# Reshaping a minibinder for proteasome activator subunit 1

The target is proteasome activator subunit 1 from Elapidae: DKMGQYFLNQWLASQGLCSKANPGFSSISPSSPAPPCGPVCHNEKITALLNRVKPEIQGAKEKLNVICLWLQLLVPRIEDGNNFGVAVQEKVYELLTAARTKLEGFQTHISKYYSERGDAVSKAAKSPHVGDYRQLVHEIDEAEYAEIRFMINELRNIYAVIYDSVLKNFDKIKKPRDENKGMIY

The starting minibinder is: RSRRRRRLLLDAEEFEELIDDFVDSMVDAVKALRGDDDGEERKERFKKFKKEFKESFREAIRRARRRRR

Computed backbone of the complex, before any changes:
């Protein structure tokens, strides 16, 4: 929708990318006449967006690992390992774990999109008289475009939630030995 | 290249860059989701957070290295 498209456009601008990359040469030479059946290509727009989002997903996972390391280094080594940590630190770990799981789900989803689209295209190629099979490919692509907007918004939500949790609780996280029924968000 | 060996030695410059990127990502996300209405106060809060977070990280790393010895 319009909000998702707005975030996508703002995200592209914030990356210093304007999708104006013009390959000086493609290994696939365009022919003058369009192929009669249309080659069974990727959706070029969706593929470009996914190639932009994939590094951001992986980068977010790496940044979450930085916060995890920071928390581990701040906590004094605990010999038994099962002592209640500061409740604030434990809640932040829960947020980081949930975020990482969501990001991994996005990575799995991207692989699944290509698999499902490939299956749908193969079926459409085998039954070219059946317009419903061609429509299925279109529906898969429309759903993926919406999912890409969702993934970008969720990346921003993850960062903002972690920022709020770390900022609001920063002193307690740095010095966890206090009696710690403090706020966590 | 010898990137593997440098990573095993815990490259402090690489950590600093990663921390900067992370804080910038958080700031960008907050701006995108919440607007920029109180820009000077929010900007100063972000600068303070970034400085304190990096100092906290450096201190934690120094402490861990001393315990390892």
């Amino acid at each position: 929708d319009k909000m998702g498209q707005y975030f996508l456009n703002q995200w592209l601008a914030s990356q210093g990318l304007c999708s104006k990359a013009n390959p000086g040469f493609s290994s696939i030479s365009p022919s003058s006449p369009a192929p009669p059946c249309g080659p069974v290509c990727h959706n070029e727009k969706i593929t470009a967006l996914l190639n932009r989002v994939k590094p951001e997903i992986q980068g977010a996972k790496e940044k979450l690992n930085v916060i995890c390391l920071w928390l581990q280094l701040l906590v004094p080594r605990i010999e038994d390992g099962n002592n209640f940590g500061v409740a604030v630190q434990e809640k932040v770990y829960e947020l980081l774990t949930a975020a990482r799981t969501k990001l991994e789900g996005f990575q799995t989803h991207i692989s699944k999109y290509y698999s499902e689209r490939g299956d749908a295209v193969s079926k459409a190629a085998k039954s070219p008289h059946v317009g419903d099979y061609r429509q299925l490919v279109h529906e898969i692509d429309e759903a993926e475009y919406a999912e890409i907007r969702f993934m970008i918004n969720e990346l921003r939500n993850i960062y903002a939630v972690i920022y709020d949790s770390v900022l609001k609780n920063f002193d307690k996280i740095k010095k966890p030995r206090d009696e710690n029924k403090g706020m966590i968000y | 290249r010898s990137r593997r060996r440098r990573r095993l030695l815990l490259d402090a410059e690489e950590f600093e860059e990663l921390i900067d990127d992370f804080v910038d990502s958080m700031v960008d996300a907050v701006k995108a989701l919440r607007g920029d209405d109180d820009g000077e106060e929010r900007k100063e809060r972000f600068k303070k957070f970034k400085k304190e977070f990096k100092e906290s990280f450096r201190e934690a790393i120094r402490r861990a290295r001393r315990r390892r010895r």

All structures here are computed, and every effect is judged from the predicted interface rather than measured.

## Along the two binder helices

In the first step, L18A in the binder's first helix has a neutral predicted influence on binding. Alanine still touches the target's V66, as leucine does, so the longer side chain seems to add little. The starting design stays.

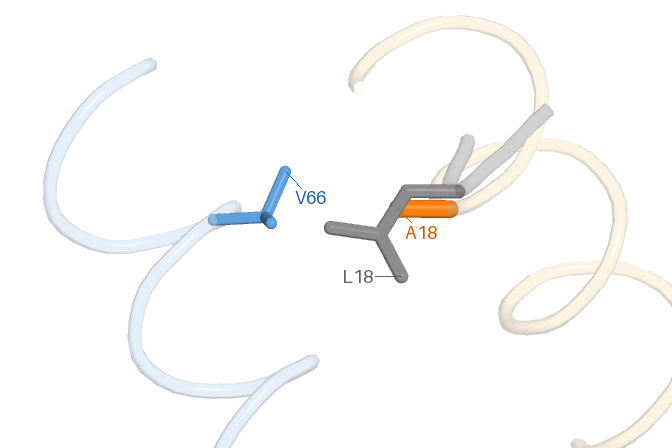
L18A beside the target's V66, with the old side chain in gray, the new one in orange and target residues in blue. Each close-up shows one of several predicted models, with close polar atoms joined by dashes; the text counts only contacts that most of the models share.

With A60S in the second helix, predicted affinity stays level. Alanine meets the target's L73 and L74, while the more polar serine meets only L73. Elsewhere, binder L33 picks up target F7. The change is not kept.

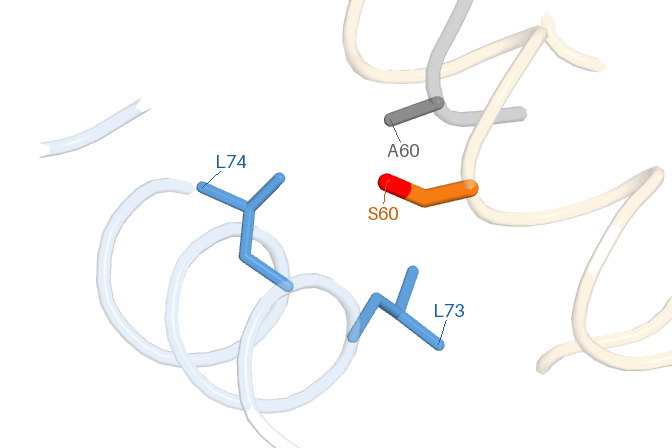
A60S beside the target's L73 and L74.

A29F together with F57K is likely a setback. Binder A29 sits against target R156 and Y159, and binder F57 covers target V66, L69 and W70. The variant cannot be placed reliably, so its contacts are unknown. A ring may crowd the first site, or a charge may suit the greasy second site poorly. Both changes are dropped.

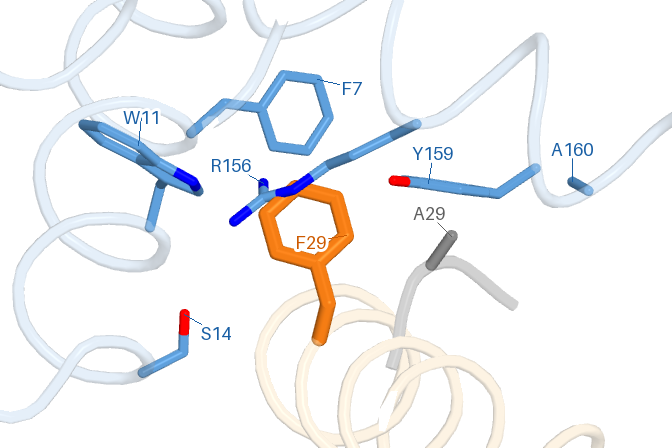
A29F laid onto the earlier design's pose, among the target's F7, W11, S14, R156, Y159 and A160.

Think of F46I as a predicted upgrade to binding. Both side chains reach from the second helix to the target's Y163, and binder F22 gains a contact with target I162. A smaller residue may let the helices settle better, though the contacts barely explain the gain. This becomes the best design so far.

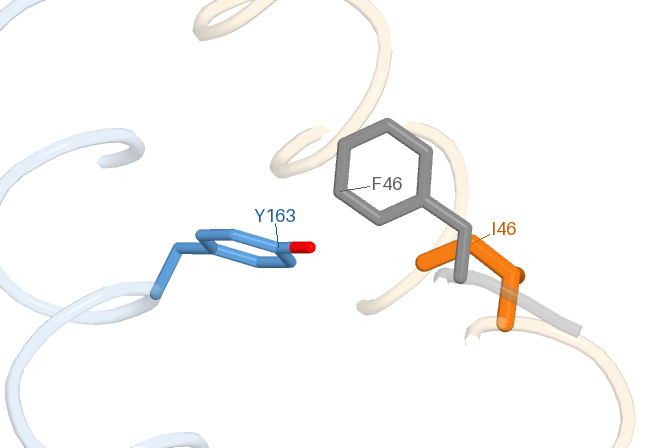
F46I against the target's Y163.

I46Y with A64E likely makes a looser binder than the best design so far. Tyrosine still meets target Y163, and glutamate leans on target L73, which alanine only grazes. Meanwhile, binder F22 loses target I162, and binder S25 loses its hydrogen bond to target K63. Either change could be responsible, and neither is kept.

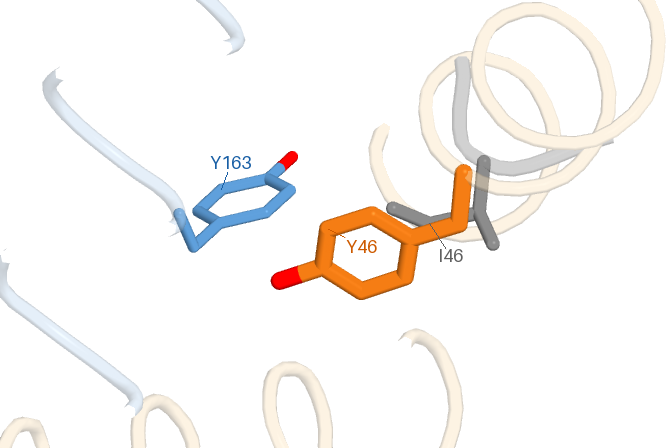
I46Y against the target's Y163.

## The hydrophobic middle

F22L in the first helix is predicted to favor binding. Phenylalanine spans the target's K63, I67, Y159 and I162, whereas leucine touches just K63 and I67. Binder F53 also loses target I67. Since contacts shrink, the gain may come from an easier fit for a compact hydrophobic side chain. L22 joins I46 in the best design so far.

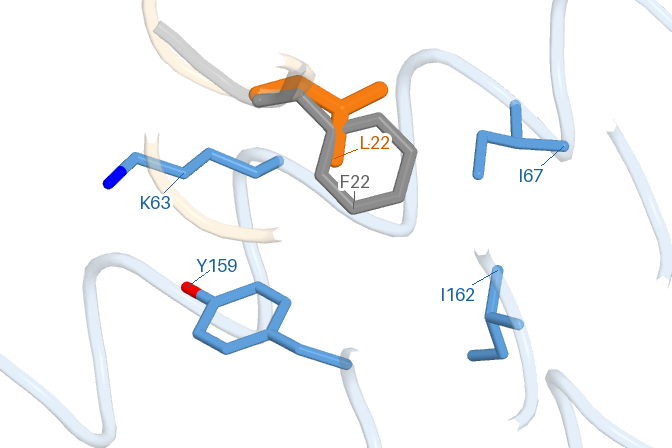
F22L among the target's K63, I67, Y159 and I162.

For the variant with F49Y and A60S, predicted affinity falls. Binder F49 lies against target V166, L167 and F170, but tyrosine retains only L167. Serine again gives up target L74. Because A60S alone is neutral on the starting design, suspicion falls on tyrosine's hydroxyl in a nonpolar patch. The pair is dropped.

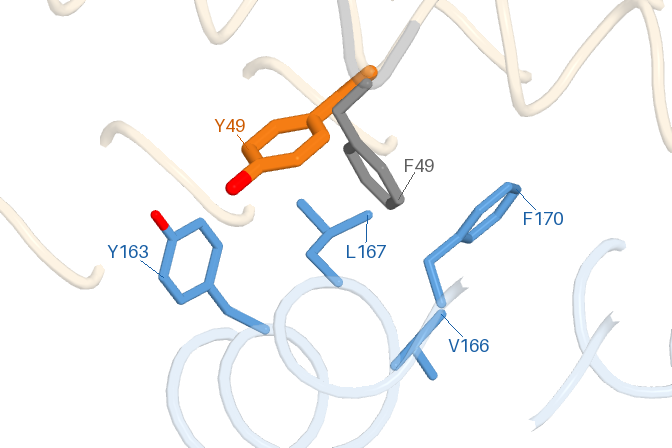
F49Y near the target's Y163, V166, L167 and F170.

F53M is likely a setback. From the second helix, phenylalanine bridges the target's W70 and F170, while methionine reaches only W70. A flexible chain is probably a poor substitute for a flat ring between these aromatics, and F53 stays.

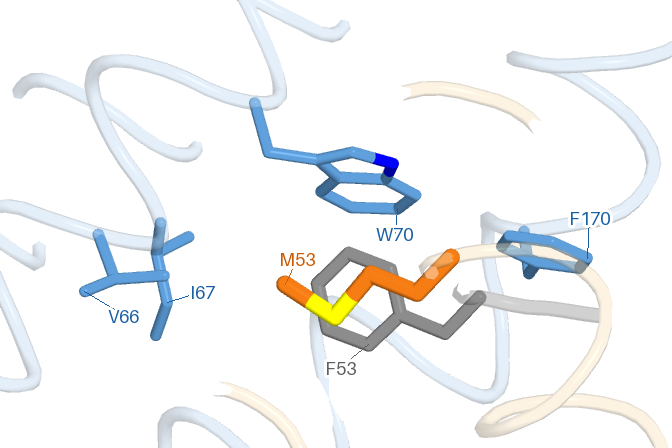
F53M among the target's V66, I67, W70 and F170.

Think of A32V plus F53Y as a downgrade to modelled binding. Valine keeps alanine's contact with target R156, and tyrosine still bridges target W70 and F170, although binder L33 loses target F7. The extra bulk or the hydroxyl could be costly, but the contacts don't say which. Neither is carried forward.

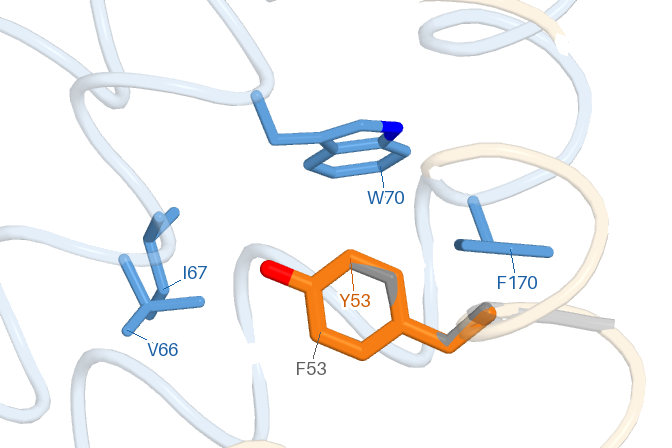
F53Y among the target's V66, I67, W70 and F170.

## Around the target's Y163 and L167

I46Y with E52D likely leaves the binder neither tighter nor looser. Tyrosine rests on target Y163, which isoleucine now only brushes. Aspartate keeps glutamate's contact with target F170 and no longer sits near the negative charge of target D171. Other contacts shuffle: binder F49 gains target Y163, while binder M26 loses target Y159. Gains and losses may cancel, and the best design so far stands.

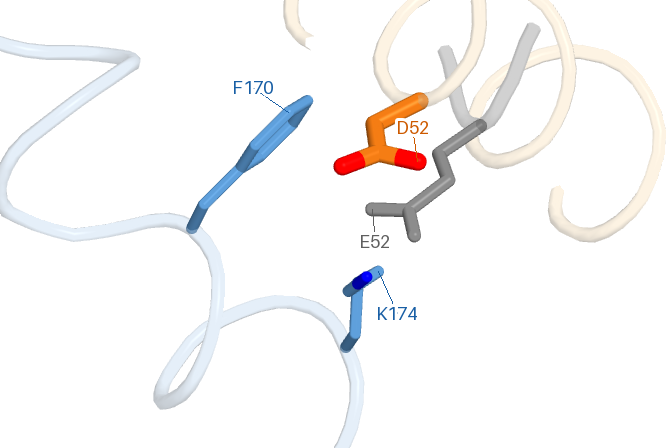
E52D near the target's F170 and K174.

R45E in the second helix is predicted to disfavor binding. Arginine has no lasting target contact in this design, and glutamate merely skims target L167. Binder S56 also stops resting against target W70. The charge reversal may act indirectly, as the local contacts explain little. R45 stays.

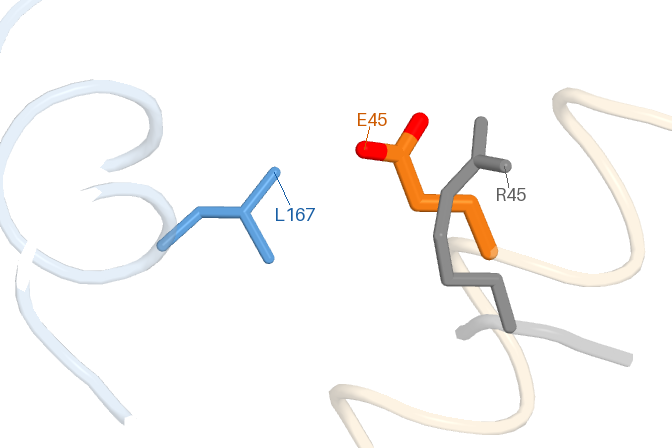
R45E near the target's L167.

With M26L in the first helix, computed affinity falls. Both side chains touch the target's Y159, I162 and Y163, though binder S56 again eases off target W70. Unbranched methionine may follow the shape of this pocket better than forked leucine, and it is retained.

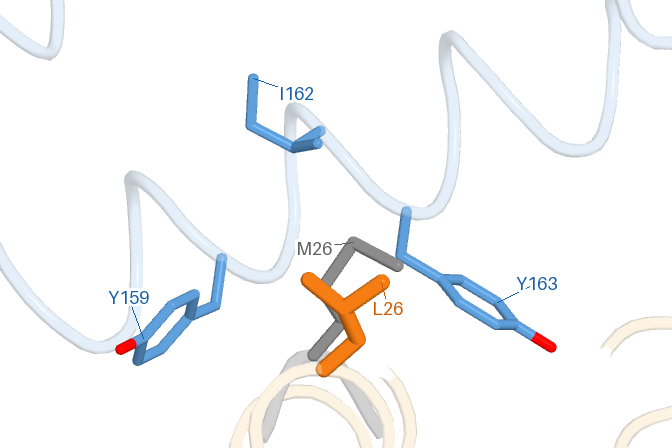
M26L against the target's Y159, I162 and Y163.

## The W70 patch and the first helix

V27R together with F57A is likely an improvement. Arginine gives up valine's contact with target Y163. Alanine only grazes target W70, where phenylalanine covers V66, L69, W70 and L73. In exchange, binder F15 reaches target W70, and binder R45 and F49 meet target L167 and Y163, respectively. Removing the ring may make room for neighbors, but neither change is tested alone. Both enter the best design so far.

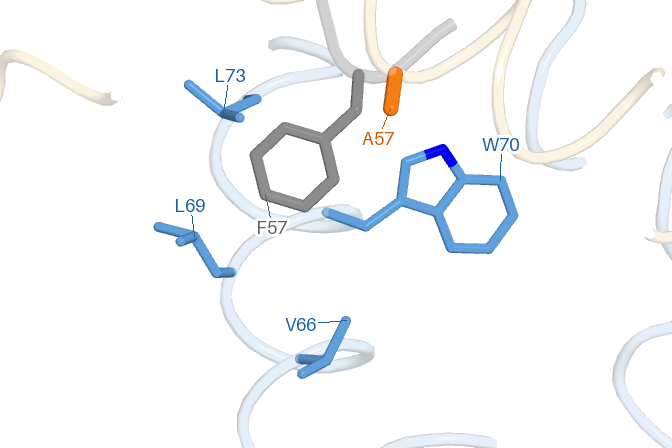
F57A beside the target's V66, L69, W70 and L73.

Think of the reversal L22F as a large predicted downgrade. Leucine now nestles against the target's K63, V66 and I67; with phenylalanine, no trustworthy bound arrangement emerges. This agrees with the idea that the ring fits poorly here, and L22 stays.

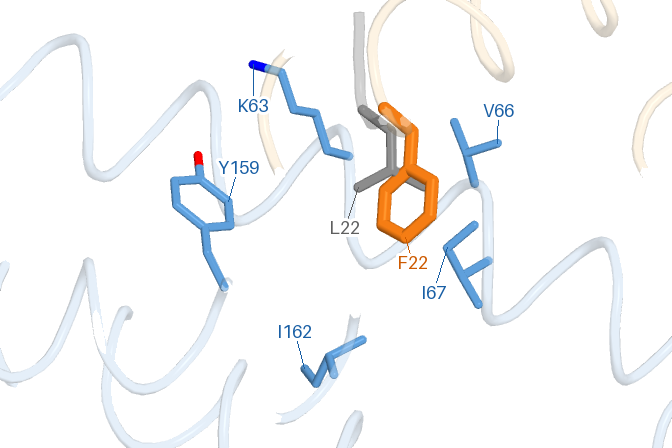
L22F among the target's K63, V66, I67, Y159 and I162.

M26L with L33V likely makes a much looser binder. Position 26 loses target I162, and the shorter valine keeps target R156 but loses N157. The hydrogen bond from binder S25 to target K63 also disappears. M26L is unfavorable alone in an earlier step, and shortening L33 may add to the cost. Both are discarded.

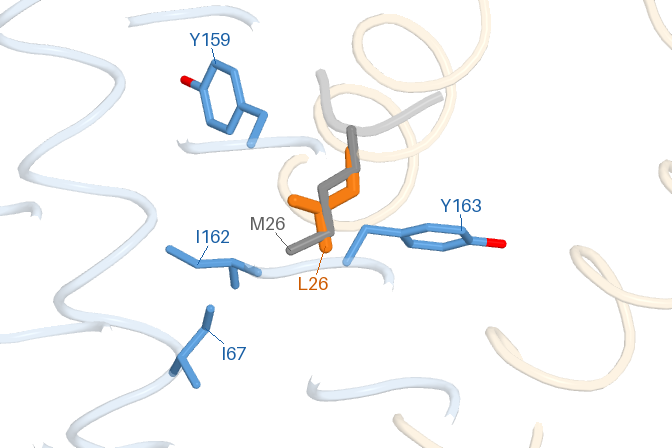
M26L among the target's I67, Y159, I162 and Y163.

## Aromatic contacts and the polar edges

D21S with F53M is expected to disfavor binding. Aspartate and serine alike hardly reach target K63, while methionine again keeps target W70 and loses F170. That repeated loss is the likelier cause, and a new salt bridge from binder E52 to target K174 does not appear to compensate. Neither change stays.

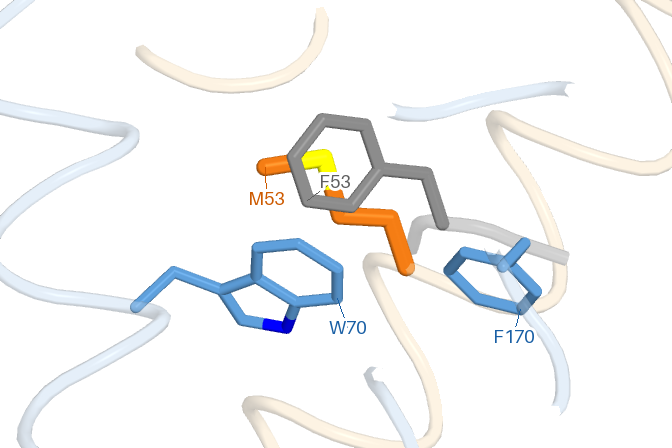
F53M beside the target's W70 and F170.

For the variant with F15Y and L33K, predicted affinity falls sharply. Binder F15 lies on target V66, L69 and W70. Tyrosine hydrogen bonds to the backbone of V66 and W70 but no longer rests against W70. Lysine leaves leucine's place on target R156 and N157 for A160, perhaps repelled by the arginine. The two effects cannot be separated, and the pair is dropped.

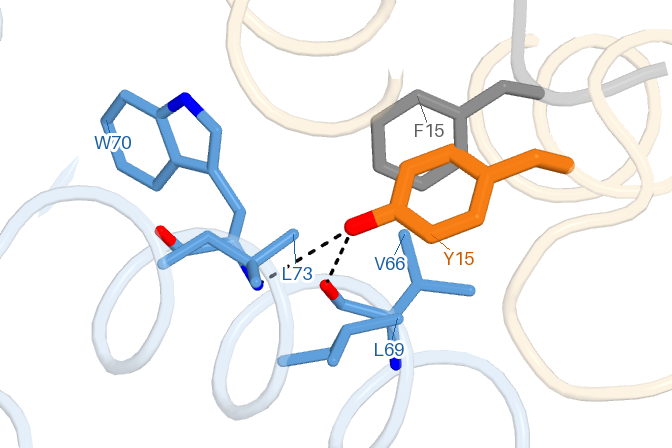
F15Y near the target's V66, L69, W70 and L73.

M26L with E52Y is likely a major setback. Leucine trades target Y163 for L167, and tyrosine extends beyond target F170 to W70 and K174. The binder shifts, taking its F15 off target L69 and W70 and its V30 off target A160. The new contacts seem to come at the expense of the overall fit, and neither change is kept.

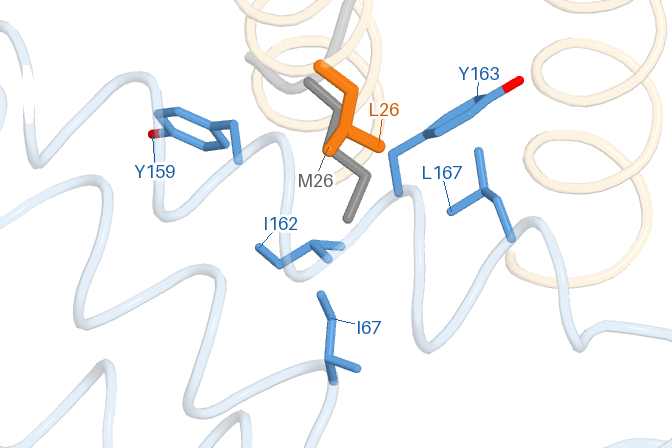
M26L among the target's I67, Y159, I162, Y163 and L167.

## The whole interface

The best design overall carries F22L, V27R, F46I and F57A. It is predicted to bind far better than the start, with a confidently modelled interface.

Its sequence is: RSRRRRRLLLDAEEFEELIDDLVDSMRDAVKALRGDDDGEERKERIKKFKKEFKESAREAIRRARRRRR

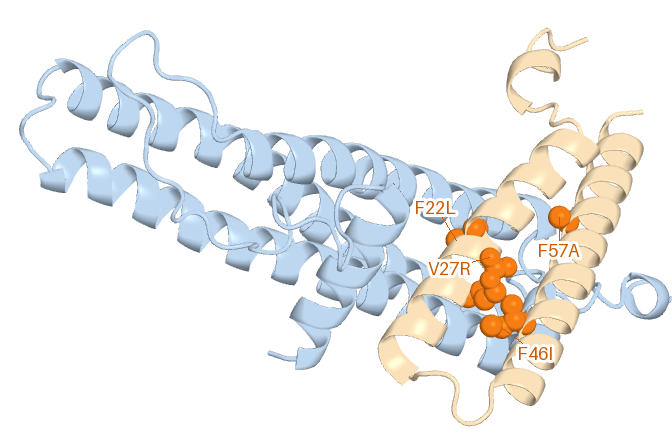
The final complex, with the target in pale blue, the binder in pale orange and side chains that differ from the start as orange spheres.

The predictions favor a hydrophobic binder face with carefully sized side chains. On the first helix, that means F15 over target V66, L69 and W70, a compact L22 beside target I67, a flexible M26 against target Y159, I162 and Y163, and L33 along target R156 and N157. On the second, it means I46 near target Y163, F49 on target V166 and L167, and F53 bridging target W70 and F170. Alanine at 57 is favored when paired with arginine at 27. Polar links complete the modelled interface, joining binder S25, R34 and S56 to target K63, D164 and W70, respectively.

In the binder, the predictions argue against phenylalanine at 22, leucine at 26, glutamate at 45 and methionine at 53. More tentatively, since they appear only in paired changes, they also discourage tyrosine at 15, 49, 52 or 53, a ring at 29, and a shorter or positively charged residue at 33.